A nanobody against a bacterial anti-sigma factor antagonist

The surface this nanobody covers is a mostly helical patch on a bacterial anti-sigma factor antagonist, where oily side chains lie among serines and charged residues. Every structure and outcome here is computed, with effects on binding predicted from modelled interfaces rather than measured.

Target sequence: MNITIQKSNDMVLVSIEGNIESTTIRPFTDEIENILNYNKNVRIDLAAAHYIDSSGIRALLTLMKKLKENGKTLVIINSSENIKRILQLSSLQEVLKFS

Starting nanobody: QVQLQESGGGLVAAGGSLRLSCAASGNLSSFGAVGWYRQAPGKERELVASIILDVLELYADSVKGRFTISRDNAKNTVYLAMASLKPEDTAVYYCAASTEISGFLRGSSKQPGAYWGQGTQVTVSS

Structure prediction before any mutation:
Amino acid sequence: MNITIQKSNDMVLVSIEGNIESTTIRPFTDEIENILNYNKNVRIDLAAAHYIDSSGIRALLTLMKKLKENGKTLVIINSSENIKRILQLSSLQEVLKFS
Amino acid sequence: QVQLQESGGGLVAAGGSLRLSCAASGNLSSFGAVGWYRQAPGKERELVASIILDVLELYADSVKGRFTISRDNAKNTVYLAMASLKPEDTAVYYCAASTEISGFLRGSSKQPGAYWGQGTQVTVSS
Repeated sequence: MNITIQKSNDMVLVSIEGNIESTTIRPFTDEIENILNYNKNVRIDLAAAHYIDSSGIRALLTLMKKLKENGKTLVIINSSENIKRILQLSSLQEVLKFS
Repeated sequence: QVQLQESGGGLVAAGGSLRLSCAASGNLSSFGAVGWYRQAPGKERELVASIILDVLELYADSVKGRFTISRDNAKNTVYLAMASLKPEDTAVYYCAASTEISGFLRGSSKQPGAYWGQGTQVTVSS
């Protein structure tokens, strides 16, 4: 997976390219502490992401929980229909914010 | 096959506290969701608290702020700490575990394919 982090005065944009799964997740999990250290609201751009498994879901929930502990939000943007379907089958729209 | 065994139930006065334990015969971390359900007489079983993917803790609105779910991986045990107990908390409490997370996220009363304990009675006197 490829990950790009862009920060502004009011948010951090994290763009993910490729599959989000146990064999590819390490670049994202290695960045979690850096993302948290910006102390800003976070948007995850999934426009170039094609698949997510339970390891990817766990990583997103971990980031969301840690952001919430600091009063910050996680929002997922530009999800493909395939990613949306996978997350809906797991009922993750009940806990994750999408736009 | 995993077996779940609840303990720690009993009779307690309103305002009191109890701690339920759920010991598993198998590795609980292999499940996507573990949680506690309860069933009062004449009512459907309802989800009380759950741990999703070892990360997210969820609670029913009726118990938020009073109950705390936790786990001890070394002891392969899930706990439900119950404080400020009310007579309406009177029920049989069941431990549940599943590889599927969706029903626990939705708060569904039924969990097809989940493993269930035998239940432990909690009675809160007024």

Numbering runs sequentially along each chain, without an antibody scheme. In the binder's CDR2 loop, L53 rests on the target's I57 and R58, V55 on its R58, L61 and T62, and L56 on its V95. From CDR3, I101, S102, L105 and R106 cover the target's S90 to L92, with L105 also reaching V95. All mutations are in the binder, and each mutant is built on and compared with the current lead, the best design so far.

1. Is G32E predicted to be an improvement or a regression for binding? A regression. The binder's G32, in CDR1, has no steady target contact, and with a larger, charged glutamate there, no reliable pose emerges. The contacts do not explain why.

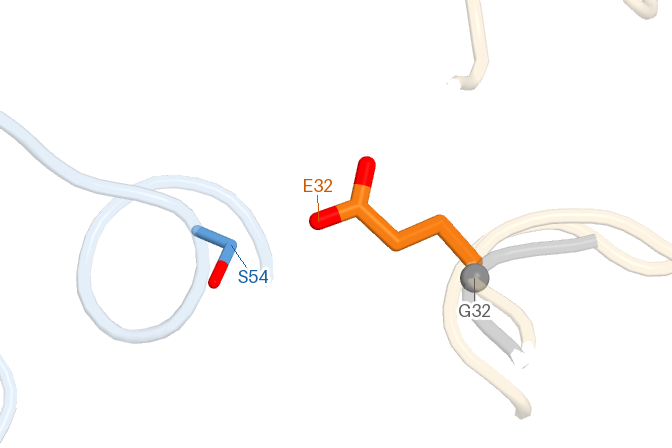
G32E near the target's S54, with the old side chain gray, the new one orange and target residues blue, as in all close-ups. Only one of the repeated predictions is pictured each time, with dashes for its possible hydrogen bonds; the text goes by what most predictions agree on, which may be fewer bonds.

2. Does E100Q undermine what the current lead does well? Yes, binding is predicted to suffer. The binder's E100, in CDR3, makes no lasting contact, yet removing its charge leaves the pose uncertain. Any role it has is probably indirect.

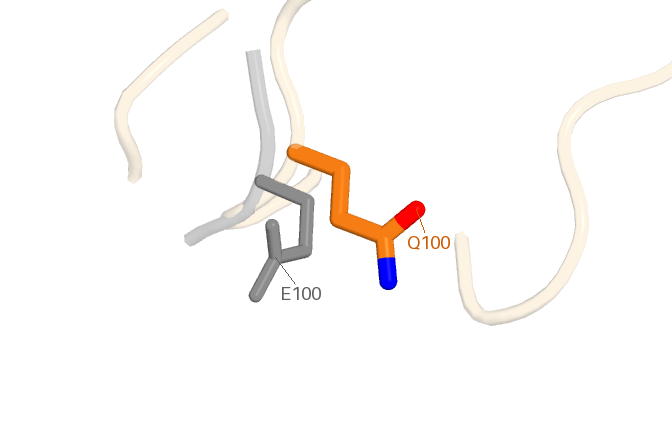
E100Q, with no target residue close enough to draw.

3. Would L53Q/I101V impair recognition of the target? It would, by prediction. Leucine lies against the target's I57 and R58, and isoleucine against its S90. One becomes polar and the other shorter, and no convincing pose remains. Either loss of oily surface could be responsible.

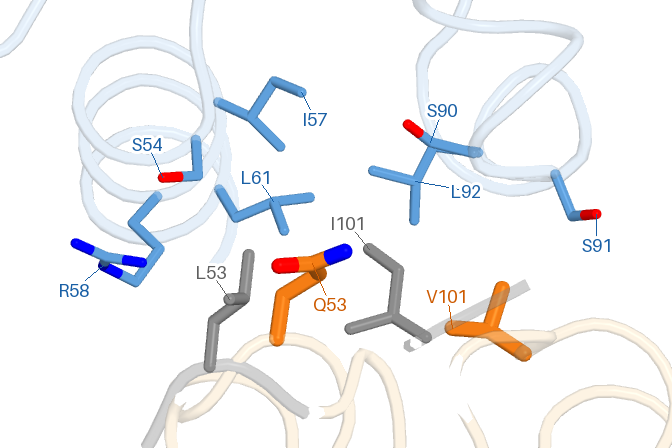
L53Q/I101V among the target's I57, R58, L61 and S90.

4. Is R106M a step forward or back? A step back in predicted binding. The binder's arginine touches and hydrogen-bonds to the target's S91, while the methionine mutant finds no dependable pose. An oily side chain may be poorly suited to this polar spot.

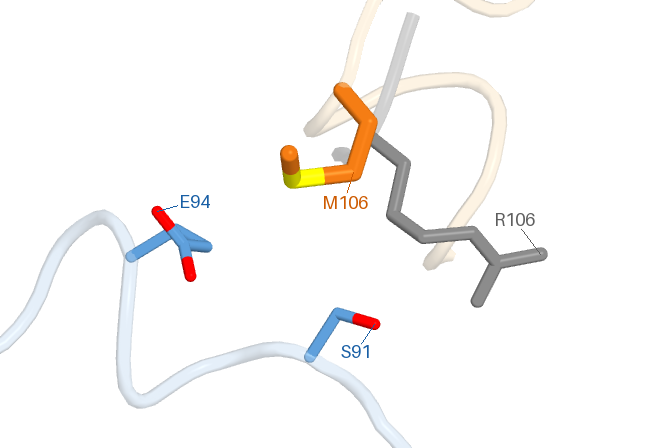
R106M beside the target's S91 and E94.

5. Does L105V undercut the current lead? No, it builds on it in the model. Leucine reaches the target's S91, L92 and V95, while valine keeps only S91. Elsewhere, the binder's L56 gains the target's M64, and the binder's E57 forms a salt bridge with the target's K65. A smaller side chain in CDR3 may let CDR2 settle more closely. This mutant becomes the current lead.

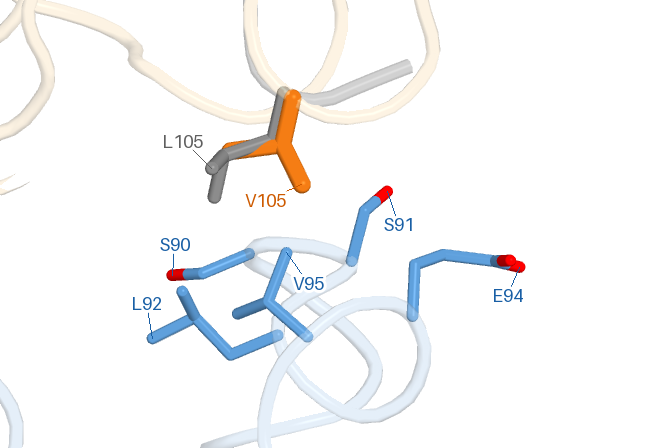
L105V facing the target's S91, L92 and V95.

6. Should we expect L53I/E57R to impair recognition? Yes, severely, and no credible pose is found. The binder's L53 sits on the target's I57, with a backbone hydrogen bond to its R58, and isoleucine moves the branch closer to that backbone. E57R puts a positive charge where glutamate paired with the target's K65. Repulsion is plausible, but the two mutations cannot be separated.

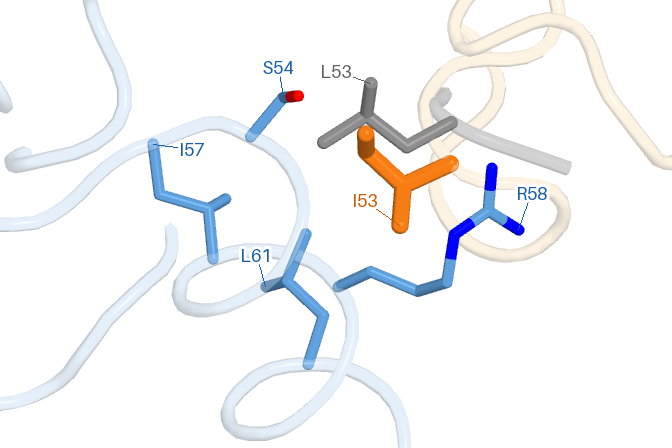
L53I near the target's S54, I57, R58 and L61.

7. Does S102G/V105F improve or worsen predicted binding? It worsens it greatly. The binder's serine and valine sit against the target's S90 and S91 respectively, and the mutant has no clear pose. Glycine may loosen the loop, or phenylalanine may crowd it.

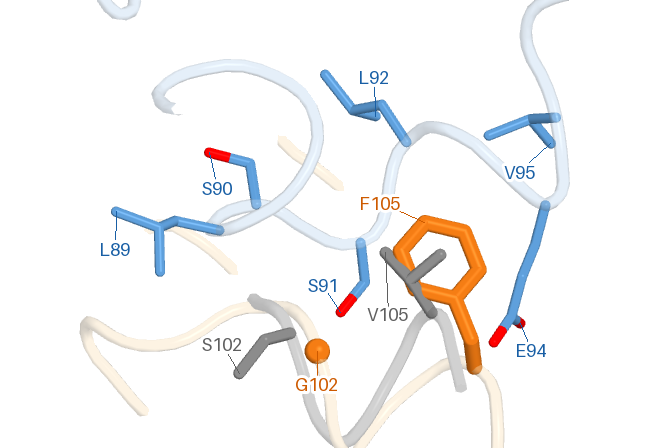
S102G/V105F along the target's L89 to L92.

8. Does L56F/I101P weaken the current lead's hold? Yes, predicted binding falls. Phenylalanine keeps leucine's contacts with the target's M64 and V95 and adds L61 and K65. Proline leaves isoleucine's place on the target's S90 and L92 for its R58 and L61. The pose shifts, and the binder's L53 loses the target's I57 and moves its backbone hydrogen bond from the target's R58 to K65. The new contacts apparently do not repay the old ones.

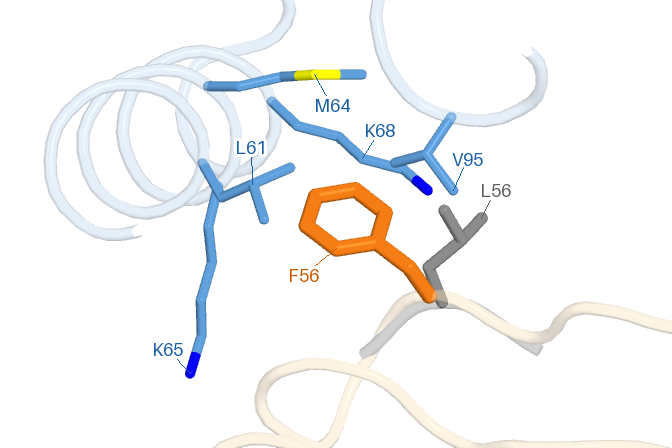
L56F near the target's L61, M64, K65 and V95, with the old binder laid onto the new pose.

9. Is it true that S102A would hamper recognition? No, predicted recognition stays steady. Alanine sits on the target's S90 as serine does, so the hydroxyl seems dispensable, although the binder's L56 slips off the target's M64. The current lead keeps serine.

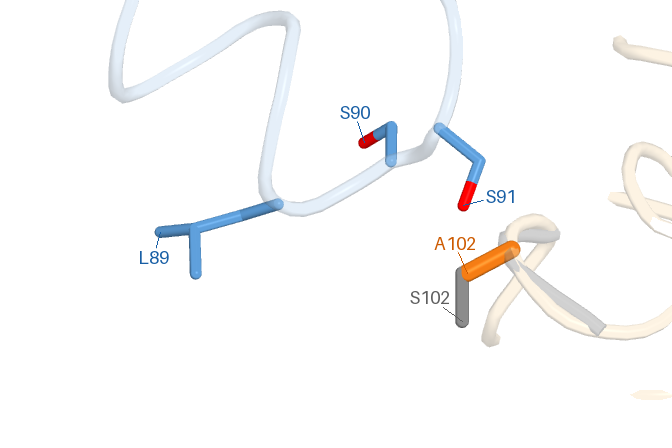
S102A beside the target's L89, S90 and S91.

10. Is L56V/L58Q a gain or a loss? A large loss in predicted binding. In the current lead, both of these CDR2 leucines touch the target's V95, and L56 also meets its M64. Shortening one and making the other polar probably strips cover from this oily patch, and no trustworthy pose results.

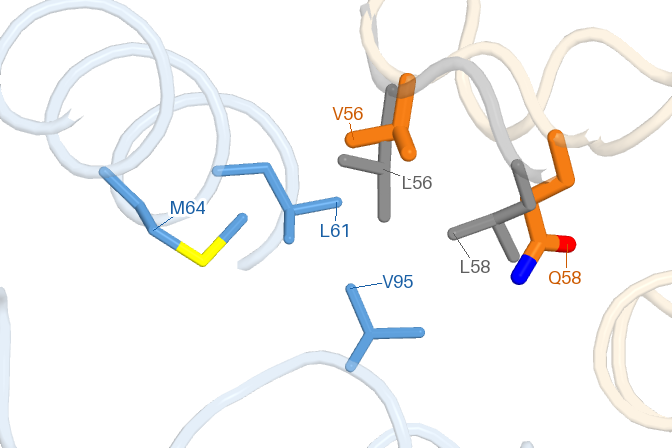
L56V/L58Q over the target's L61, M64 and V95.

11. Does V55W/L56V erode what the current lead achieves? Yes, the prediction is worse. The binder's V55 lies on the target's R58, L61 and T62, but tryptophan spreads over L61, M64, K65 and V95. The shortened binder residue 56 trades M64 for L61. As the pose moves, the binder's L53 loses the target's I57 and its hydrogen bond to R58, and the K65 salt bridge breaks. The large ring may be pushing CDR2 out of register.

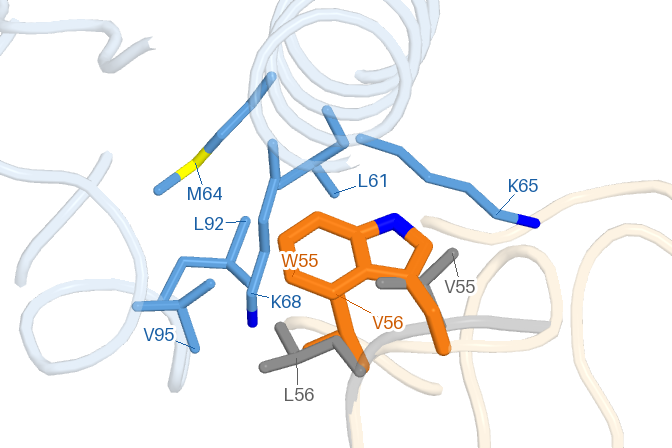
V55W/L56V near the target's L61, M64, K65 and V95, with the old binder laid onto the new pose.

12. Would S102P/V105L harm recognition? Yes, the predicted harm is large, and no pose holds up. Serine and valine sit on the target's S90 and S91. Restoring leucine reverses an earlier gain, but the starting design finds a pose with it, so proline's rigid backbone probably adds trouble of its own.

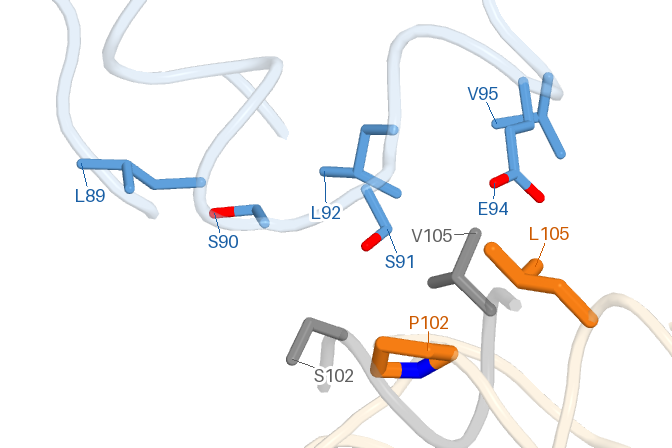
S102P/V105L next to the target's S90, S91 and L92.

13. Is G32E/I101M an improvement or a regression? A predicted improvement. Methionine keeps isoleucine's contacts with the target's S90 and L92, and glutamate grazes its S54, where glycine had no steady contact. The binder's L53 also regains packing against the target's R58. Flexible methionine may fit better, but it is never tried alone, and G32E's earlier setback came in a different background. Both mutations join the current lead.

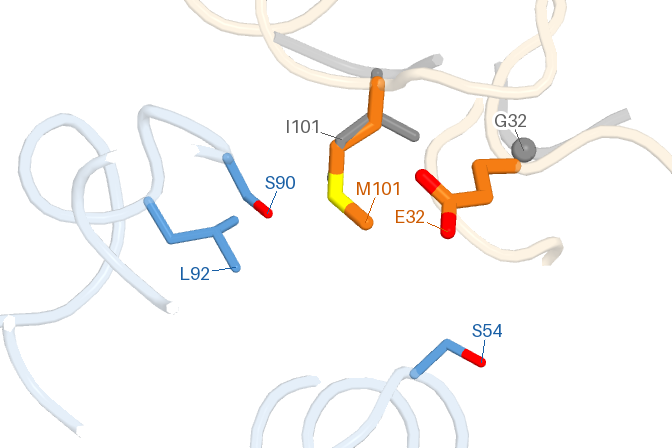
G32E/I101M with the target's S54, S90 and L92.

14. Does L58F/V105D undermine the current lead? Yes, predicted binding drops sharply and the pose is unresolved. The binder's L58 touches the target's V95, and its V105 now touches the target's S91 and E94. Aspartate could be repelled by E94, while phenylalanine may be too bulky beside V95.

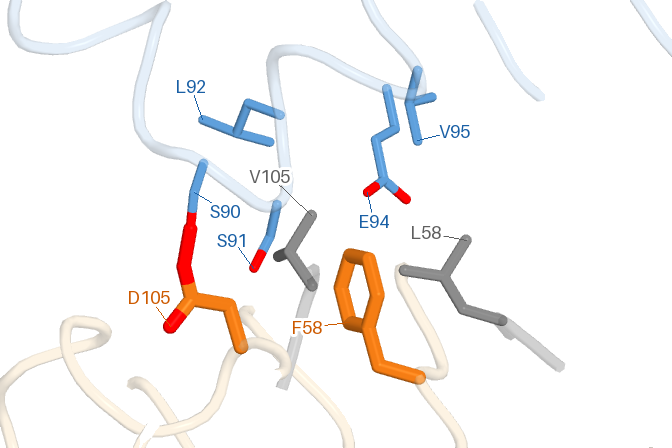
L58F/V105D near the target's S91, E94 and V95.

15. Is R106S expected to impair recognition? No, it performs on par. Arginine's hydrogen bond to the target's S91 gives way to glancing contact with S91 and E94, and the binder's V105 loses E94. The long, charged side chain therefore looks optional here, though the current lead retains it.

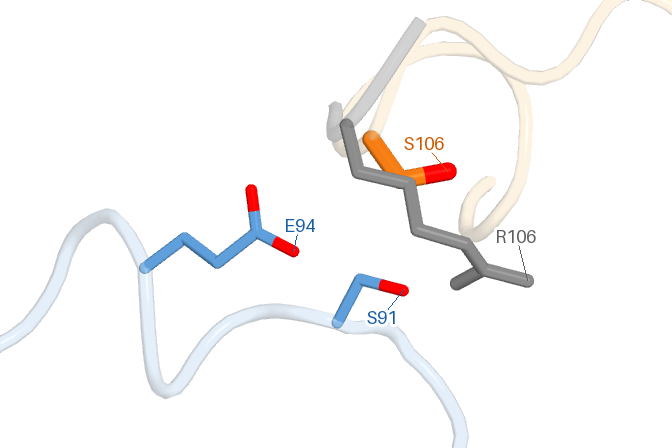
R106S beside the target's S91 and E94.

16. Is L58A/R106K better or worse for binding? Far worse, by prediction. Lysine swaps arginine's hydrogen bond to the target's S91 for a salt bridge with its E94, but alanine loses leucine's contact with V95. CDR2 also loses packing on the target's R58 and M64, along with the K65 salt bridge. Since binder position 106 tolerates serine, L58A is the likelier cause, though it is not isolated.

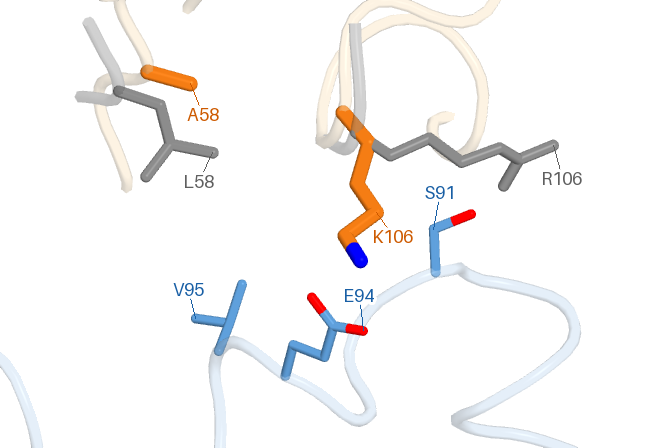
L58A/R106K with the target's S91, E94 and V95.

17. Does R106N/Q111P detract from the current lead? No, it is predicted to build on it. Asparagine hydrogen-bonds to the target's S91 as arginine does and also nestles against it, while the binder's V105 loses the target's E94. Further along CDR3, neither Q111 nor P111 makes steady contact. A compact amide may suit S91, or proline may steady the loop. Both are carried forward.

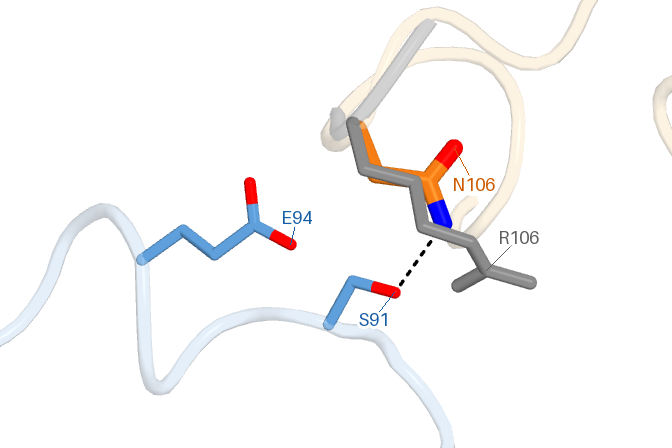
R106N beside the target's S91 and E94.

18. Would E57W/V105Y impair recognition? Yes, heavily, according to the model, which finds no reliable pose. Tryptophan cannot replace glutamate's salt bridge with the target's K65, and tyrosine brings a large ring to where valine meets the target's S91. Either could account for the decline.

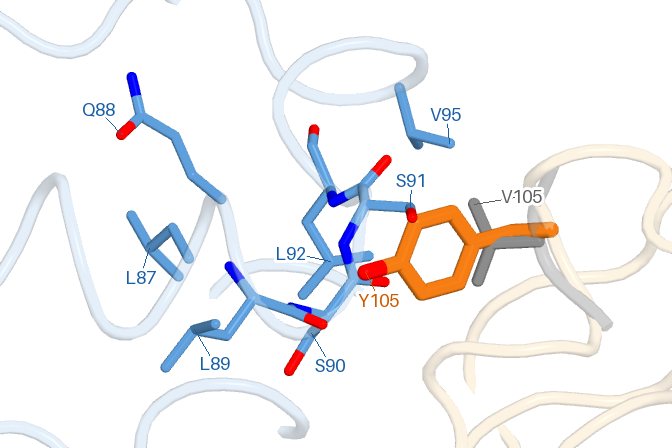
V105Y near the target's S90, S91 and L92, with the mutant laid onto the earlier design's pose.

The best design is mutant 17, carrying G32E/I101M/L105V/R106N/Q111P. Its predicted binding is far better than the starting nanobody's, with moderate confidence in the modelled interface.

Final nanobody: QVQLQESGGGLVAAGGSLRLSCAASGNLSSFEAVGWYRQAPGKERELVASIILDVLELYADSVKGRFTISRDNAKNTVYLAMASLKPEDTAVYYCAASTEMSGFVNGSSKPPGAYWGQGTQVTVSS

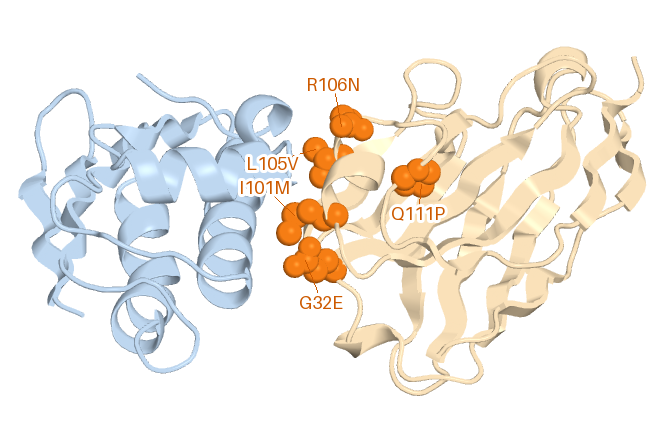
The final complex, with the target pale blue, the binder pale orange and side chains that differ from the start as orange spheres.

What does this target want? The predictions favor leaving CDR2 as it is: medium-sized oily side chains at binder positions 53, 55 and 56 over the target's helical face, backbone hydrogen bonds to its R58 and K65, and an acidic residue at binder position 57 to pair with K65. The binder's L58 also seems worth keeping, although it has no steady contact in the final model.

In CDR3, they favor an oily residue such as methionine at 101 against the target's S90 and L92, serine or alanine at 102, compact valine at 105, and a polar residue such as asparagine at 106 against the target's S91. They weigh against E100Q, R106M, proline at 101 or 102, aspartate at 105, and aromatic rings at 55 to 58 or 105. Apart from the first two, those warnings come from paired mutations and are less certain. Throughout, added contacts do not make up for disturbing CDR2's modelled fit.